# Mutating a minibinder against a Streptomyces TetR protein

The target is a TetR family transcriptional regulator C-terminal domain-containing protein from an unclassified Streptomyces.

Target sequence: MAHYLAGAVDDDRDTCIARYELFLEVARRPHLRPALDAWGDAQRRAFAVELAAAGADDPEGDAAHLLTLLNGLILEQLAAPEPDFERTRLRPAIERYLVGPGSGGAM

Starting binder: PSLYEEIKEIFPDRRRLYYALKFLIIVYVETGNEEEVEEFLEELKEEDEELYEELKEKFEEAKERVKRRQ

Here is the predicted structure of the unmutated complex.
């Protein structure tokens, strides 16, 4: 997951920017919402499958929370790029969520 | 207004339009709505054949990725 997201930001930066611009336009253009929602749901479900295989007790909830966190990190990186985004930001964020004191030991 | 014309309104710059349409290709292909892509590519071809050729290539790539997942 982290490697894929870092590649999208680093190698396809302008497409990432357009993605977030389109998601914001949904508020003003409701006919775009179903396709964007369906795509977002597919991404979340795919991530939840990975989390379930890793032993998460609440893979659907974990996927939703992690993707929200990761979208925030991606927006920060798009605005102010730093080197080693995957190693210094993405991987630590995922690891802290999955292994941190509040996670209940899910893997 | 067509989807293509609406996206042009949001992204009037040619470079930004390219990236927006590229992302929408991914969205529509992965959600089973390839017909929407075919429609806006026909409109694009009439206005900007070079951009059409680039995005048609991305469309074929996206379709192949979905096929491999099955």
């Amino acid at each position: 997951m982290a490697h894929y997201l870092a590649g999208a930001v680093d190698d396809d930066r302008d497409t990432c920017i357009a993605r977030y611009e389109l998601f914001l336009e949904v508020a003003r253009r409701p006919h775009l919402r179903p396709a964007l929602d369906a795509w977002g749901d597919a991404q979340r479900r795919a991530f939840a499958v990975e989390l379930a295989a890793a032993g998460a007790d609440d893979p659907e909830g974990d996927a939703a929370h992690l993707l929200t966190l990761l979208n925030g990190l991606i927006l920060e990186q798009l605005a102010a790029p730093e080197p080693d985004f995957e190693r210094t930001r993405l991987r630590p964020a995922i690891e802290r969520y999955l292994v941190g004191p509040g996670s209940g030991g899910a893997m | 207004p067509s989807l293509y014309e609406e996206i042009k309104e949001i992204f009037p710059d040619r470079r930004r339009l390219y990236y927006a349409l590229k992302f929408l290709i991914i969205v529509y292909v992965e959600t089973g709505n390839e017909e929407e892509v075919e429609e806006f590519l026909e409109e694009l071809k009439e206005e900007d054949e070079e951009l059409y050729e680039e995005l048609k290539e991305k469309f074929e790539e996206a379709k192949e990725r979905v096929k491999r997942r099955q």

All structures and effects on binding described here are computed, not measured.

## The binder's helices

Q: Round 1 makes p.Glu6Tyr and p.Phe23Lys in the binder. Glu6 forms a salt bridge with target Arg29 and a hydrogen bond with target His31, while binder Phe23 nestles among target Arg19, Leu22, Phe23 and Trp39. What happens?

A: The variant is expected to be a much weaker binder, so the starting design remains the incumbent, the best so far. No reliable bound arrangement emerges. Putting charged lysine into a largely hydrophobic patch is a plausible cause, though losing Glu6 may contribute.

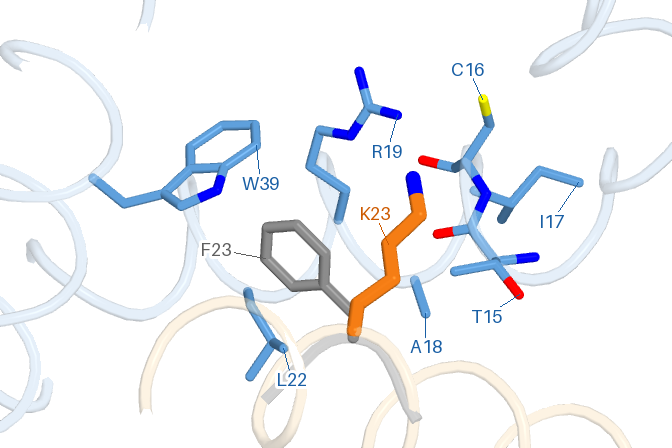
Binder p.Phe23Lys overlaid on the earlier pose near target Arg19, Leu22 and Trp39, with the old side chain gray, the new orange and target residues blue. Each close-up shows one of several predicted models, with close polar atoms joined by dashes; a bond that most other predictions lack is treated as absent in the text.

Q: Round 2 combines p.Glu9Leu, p.Ala20Leu and p.Leu24Met. Glu9 pairs with target Arg29, Ala20 grazes target Ala18 and Leu22, and Leu24 rests on that same leucine. How does this fare?

A: The set is predicted to be very harmful. The binder cannot be placed with confidence, perhaps because Leu20 crowds the interface or the salt bridge is missed.

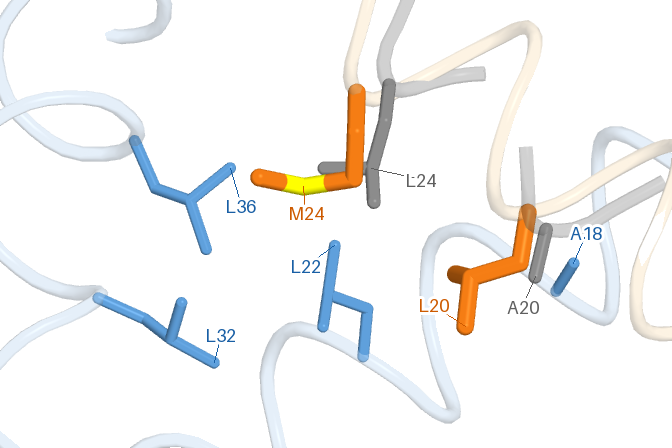
Binder p.Ala20Leu and p.Leu24Met near target Ala18, Leu22, Leu32 and Leu36.

Q: Round 3 tries p.Glu34Asn and p.Glu36Ala in helix 3, where neither glutamate steadily touches the target. What follows?

A: This is expected to be a stronger binder and becomes the incumbent. Neither replacement makes steady contact, and binder Phe11 loses its packing against target Ala18, so the contacts do not explain the gain.

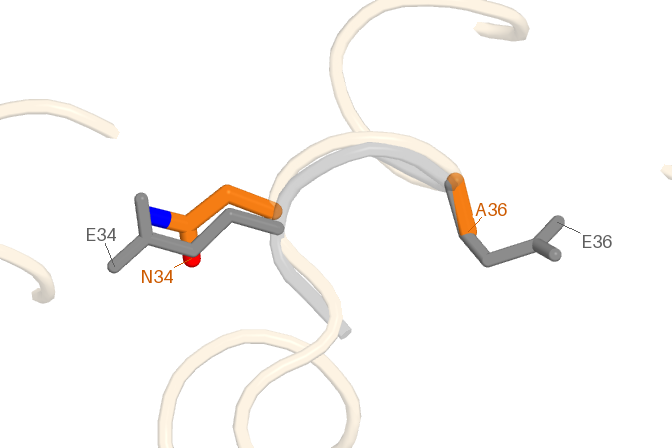
Binder p.Glu34Asn and p.Glu36Ala, with no target residue close enough to draw.

Q: Round 4 pairs p.Ile10Arg with p.Ala20Tyr. Ile10 lies against target Glu25 and Arg29, while Ala20 brushes target Ala18 and Leu22. What is the effect?

A: The pair is predicted to be very harmful and is dropped. No dependable pose is found. Arginine might repel target Arg29, and tyrosine may be too bulky for position 20.

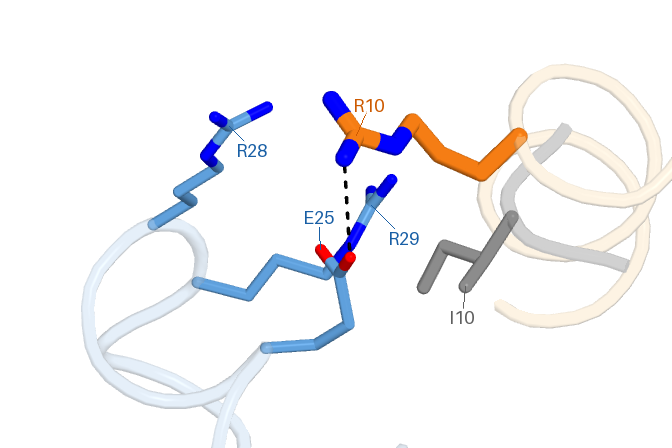
Binder p.Ile10Arg beside target Glu25, Arg28 and Arg29.

## The N-terminal region and other sites

Q: Round 5 brings p.Leu3Thr, p.Ala20Gly and p.Glu42Ala. Leu3 skims target Leu32, Ala20 skims target Ala18 and Leu22, and Glu42 has no steady partner. How does it compare?

A: The trio is predicted to be helpful and is kept. Thr3 grazes target His31 and Leu32, Gly20 grazes target Ala18, and Phe11 regains its packing there. Glu6 loses its salt bridge and Leu24 its packing. Glycine may let helix 2 settle closer, consistent with the setbacks involving larger residues, but its effect is not isolated.

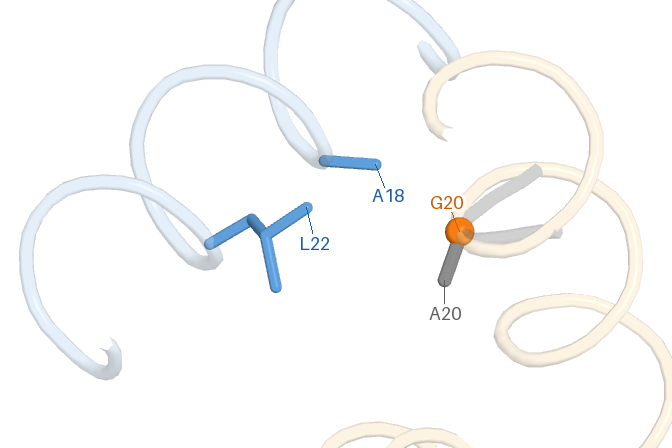
Binder p.Ala20Gly near target Ala18 and Leu22.

Q: Round 6 tests p.Ser2Ile, p.Arg15Glu and p.Glu43Asp. Ser2 just reaches target His31, Arg15 pairs with target Asp14, and Glu43 makes no lasting contact. What results?

A: Together they are predicted to be harmless but no improvement, so the incumbent stays. Ile2 packs against target Leu32 as Glu6 leaves it, and Ile10 and Leu24 pick up target Leu22. Repulsion between Glu15 and target Asp14 may cancel the added packing.

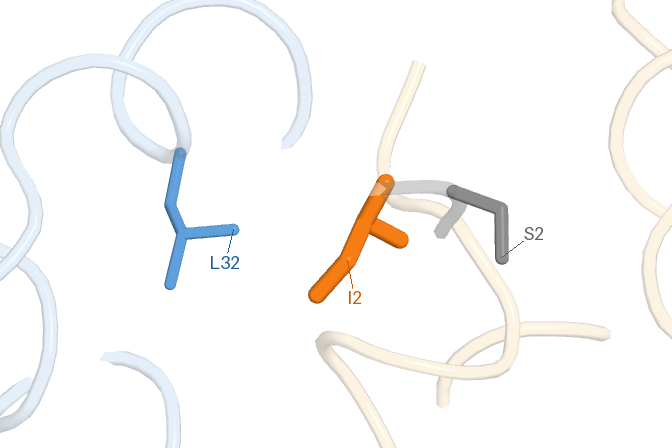
Binder p.Ser2Ile near target Leu32, with the old binder overlaid on the new pose.

Q: Round 7 makes p.Glu6Asp, p.Ile7Met and p.Asp13Gly. Glu6 hydrogen-bonds to target His31, both Glu6 and Ile7 touch target Leu32, and loop residue Asp13 has no steady contact. What happens?

A: A stronger binder is expected, and all three carry forward. Asp6 keeps the hydrogen bond and restores the salt bridge to target Arg29, Met7 reaches target Leu22, and Thr3 settles on target Leu32. The shorter acid and flexible methionine may both fit better.

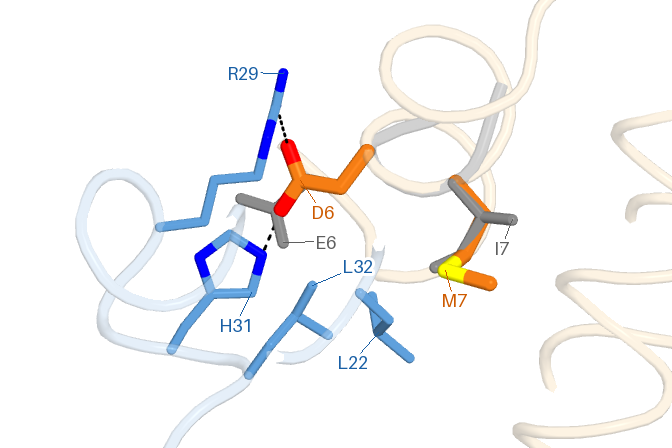
Binder p.Glu6Asp and p.Ile7Met among target Leu22, Arg29, His31 and Leu32.

## Helix 2 and position 10

Q: Round 8 introduces p.Arg16Gln and p.Tyr19Lys. Arg16 forms a salt bridge with target Glu21, and Tyr19 covers target Asp14 and Thr15. How does the design fare?

A: It is expected to be a much weaker binder. Gln16 has no steady contact, Lys19 retains only target Asp14, and binder Lys22 and Phe23 lose interactions with target Thr15. Losing both the charge pair and the broad ring probably loosens this region.

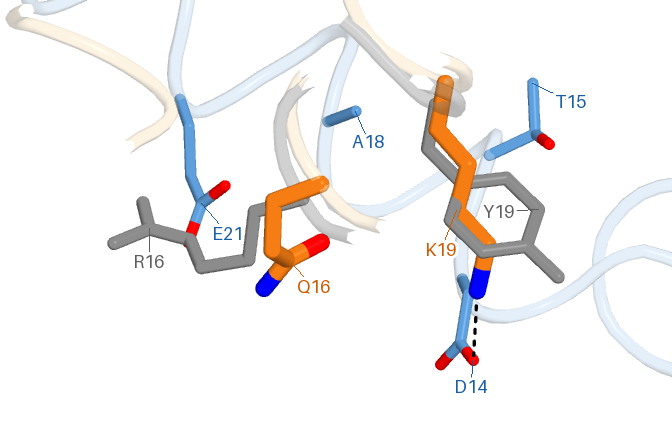
Binder p.Tyr19Lys and p.Arg16Gln near target Asp14, Thr15, Ala18 and Glu21.

Q: Round 9 tries p.Ile10Asn and p.Val27Trp. Ile10 leans on target Glu25 and Arg29, and Val27 sits against target Ala35, Leu36 and Trp39. What follows?

A: These mutations are predicted to be very harmful, leaving the pose uncertain. Tryptophan may overfill the space that valine occupies, while asparagine gives up isoleucine's nonpolar surface.

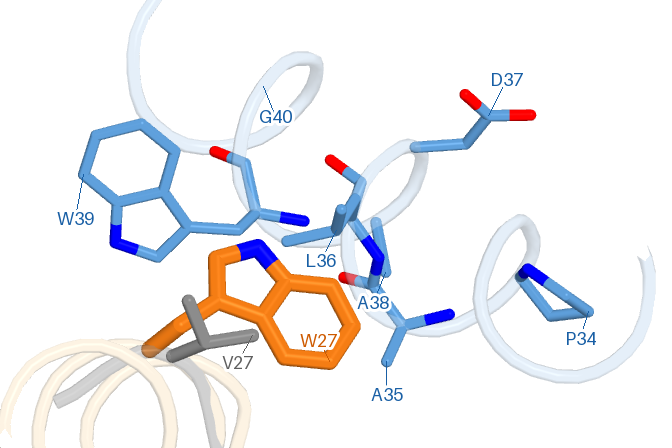
Binder p.Val27Trp overlaid on the earlier pose near target Ala35, Leu36 and Trp39.

Q: Round 10 combines p.Ile10Trp and p.Arg15Lys. Ile10 contacts target Glu25 and Arg29, and Arg15 pairs with target Asp14. What is the effect?

A: A much weaker binder is expected. Trp10 adds target Leu22, Val26 and Leu32 to the old contacts, while Lys15 scarcely reaches target Asp14. The lost salt bridge, or the strain of fitting a large ring, may outweigh the extra packing.

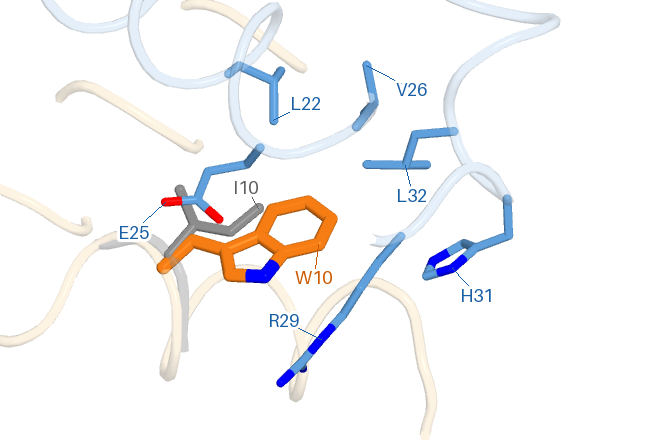
Binder p.Ile10Trp among target Leu22, Glu25, Val26, Arg29 and Leu32.

## Position 2 and the polar contacts

Q: Round 11 pairs p.Ser2Ile with p.Ile26Ser. Ser2 now has no steady contact, and Ile26 only brushes target Trp39. How does it compare?

A: The pair is predicted to be helpful and joins the incumbent. Ile2 lies across target Leu32, Ala35 and Leu36, and Glu30 gains packing against target Trp39. Asp6 loses its salt bridge, and binder Thr3 and Phe23 slip off target Leu32 and Thr15, respectively. Covering the hydrophobic patch plausibly compensates, although Ser26 may contribute.

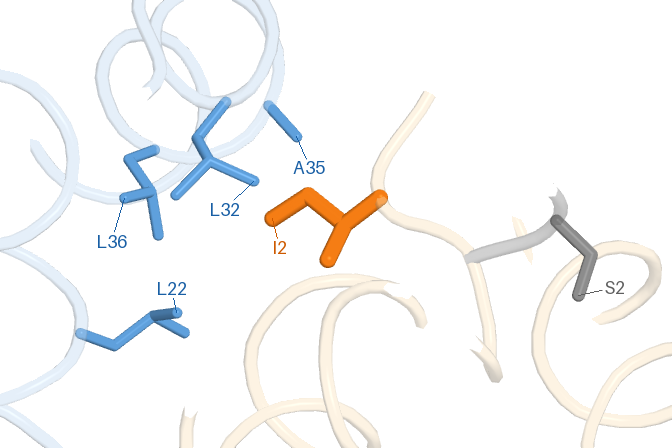
Binder p.Ser2Ile near target Leu32, Ala35 and Leu36, with the old binder overlaid on the new pose.

Q: Round 12 makes p.Ile2Val, p.Tyr28Met and p.Glu30Pro. Ile2 covers that patch, Tyr28 grazes target Ala35, and Glu30 hydrogen-bonds to target Trp39 and Gln43. What results?

A: The combination is predicted to be very harmful. Val2 keeps only target Leu32, Met28 remains marginal, and Pro30 has no steady contact. Met7 and Thr31 also leave target Leu22 and Trp39, respectively. Besides removing hydrogen bonds, proline may distort helix 2.

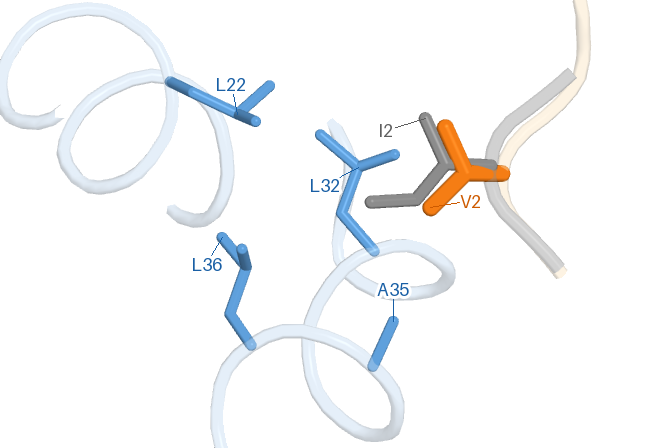
Binder p.Ile2Val near target Leu22, Leu32, Ala35 and Leu36.

Q: Round 13 tests p.Arg16Glu and p.Lys22Glu. Arg16 pairs with target Glu21, while Lys22 pairs with target Asp12 and touches target Thr15. What happens?

A: The variant is expected to be a weaker binder. Both salt bridges vanish, although Glu22 hydrogen-bonds to target Thr15. This acidic stretch of the target probably prefers positive partners.

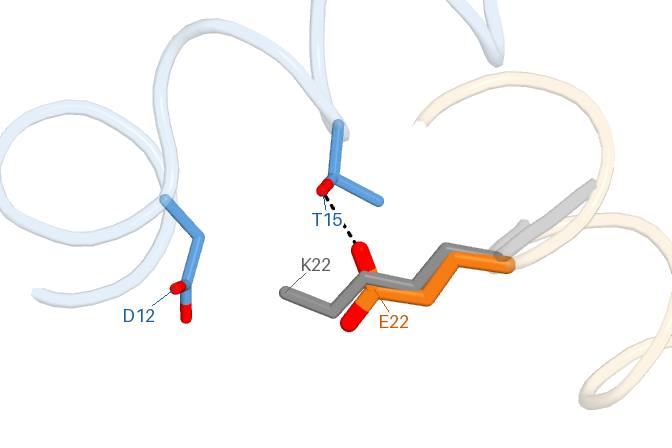
Binder p.Lys22Glu beside target Asp12 and Thr15.

Q: Round 14 brings p.Asp6Ser and p.Glu30Lys. Asp6 hydrogen-bonds to target His31 and touches target Leu32, while Glu30 hydrogen-bonds to target Trp39 and Gln43. How does this fare?

A: It is predicted to be harmful. Ser6 hardly reaches target His31. Lys30 lies along target Trp39, Ala42 and Gln43 but hydrogen-bonds only to the last. The missing hydrogen bonds may account for the decline.

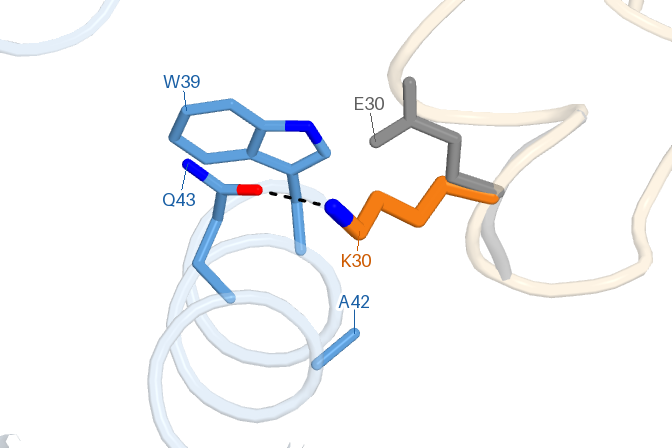
Binder p.Glu30Lys near target Trp39, Ala42 and Gln43.

## The loops and aromatic contacts

Q: Round 15 tries p.Ile2Met and p.Phe11Val, both in loops. Ile2 meets target Leu32, Ala35 and Leu36, and Phe11 meets target Ala18, Glu21 and Leu22. What follows?

A: A much weaker binder is expected, with no trustworthy pose. Valine may be too small to replace the ring, and methionine may suit the patch less well than isoleucine.

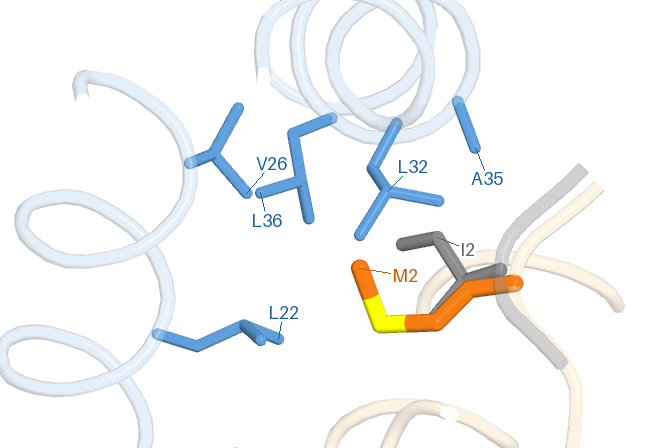
Binder p.Ile2Met near target Leu22, Leu32, Ala35 and Leu36.

Q: Round 16 combines p.Ile2Leu and p.Tyr19Phe. Ile2 occupies the same patch, and Tyr19 rests on target Asp14 and Thr15. What is the effect?

A: Though conservative, the pair is predicted to be very harmful. Phe19 preserves tyrosine's contacts, but Leu2 trades target Ala35 and Leu36 for target Leu22, and Asp6 lets go of target His31. Side-chain shape at position 2 may matter, though the missing hydroxyl cannot be ruled out.

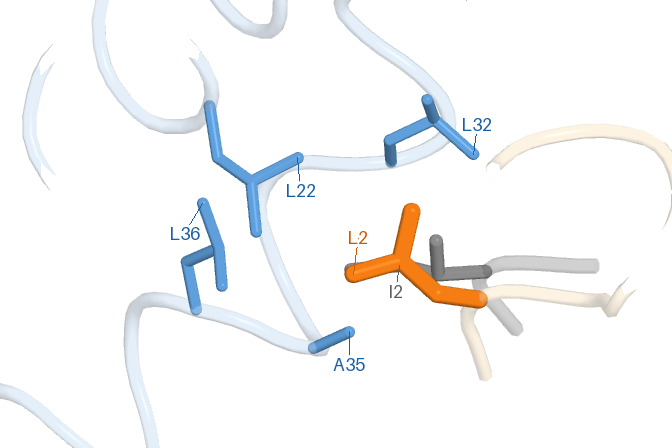
Binder p.Ile2Leu near target Leu22, Leu32, Ala35 and Leu36.

Q: Round 17 makes p.Asp6Thr, p.Phe11His and p.Glu30Tyr. Asp6 hydrogen-bonds to target His31 and Glu30 to target Trp39 and Gln43, while Phe11 touches target Ala18, Glu21 and Leu22. What results?

A: This is expected to be a much weaker binder. His11 keeps the packing and adds hydrogen bonds to target Glu21 and the backbone of target Ala18. However, Thr6 merely grazes target Arg29 and Leu32, and Tyr30 target Ala42. Those losses probably outweigh anything histidine adds.

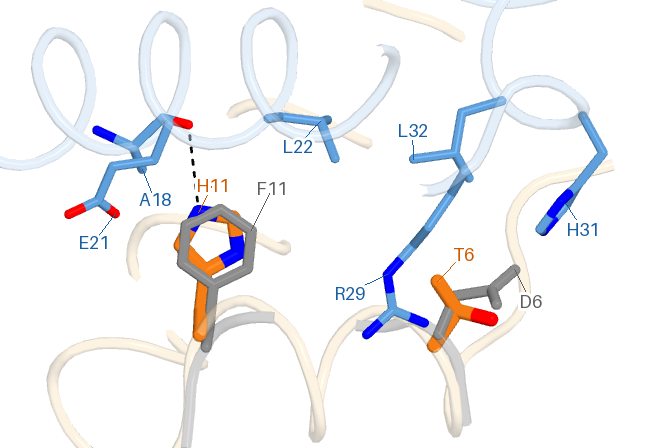
Binder p.Phe11His and p.Asp6Thr near target Ala18, Glu21, Arg29 and His31.

## The whole interface

The best design is the incumbent from round 11, which accumulates the mutations of rounds 3, 5, 7 and 11. Its interface is confidently modelled, and it is expected to be a much stronger binder than the start.

Final binder: PITYEDMKEIFPGRRRLYYGLKFLISVYVETGNNEAVEEFLAELKEEDEELYEELKEKFEEAKERVKRRQ

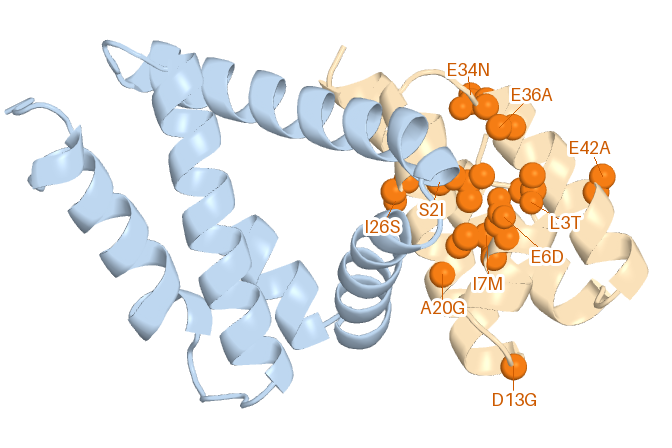
The final complex, with the target pale blue, the binder pale orange and side chains that differ from the start as orange spheres.

Because mutations always come in groups here, individual preferences are inferences. The predictions favor well-fitted hydrophobic residues: binder Phe11, Phe23 and Met7 around target Leu22, Val27 beside Thr31 against target Trp39, Ile10 along target Glu25 and Arg29, and Ile2 across target Leu32, Ala35 and Leu36.

Around these, they favor positive residues at binder positions 15, 16 and 22, facing target Asp14, Glu21 and Asp12, with Tyr19 over target Asp14 and Thr15. Acids suit binder positions 6, 9 and 30, facing target His31, Arg29 and the Trp39 and Gln43 pair, respectively.

The predictions argue against bulk at binder positions 10, 20 and 27, charge at 23, a small residue at 11 and proline at 30. They also discourage replacing Ile2, even with a close relative, or trading established hydrogen bonds and salt bridges for extra contact.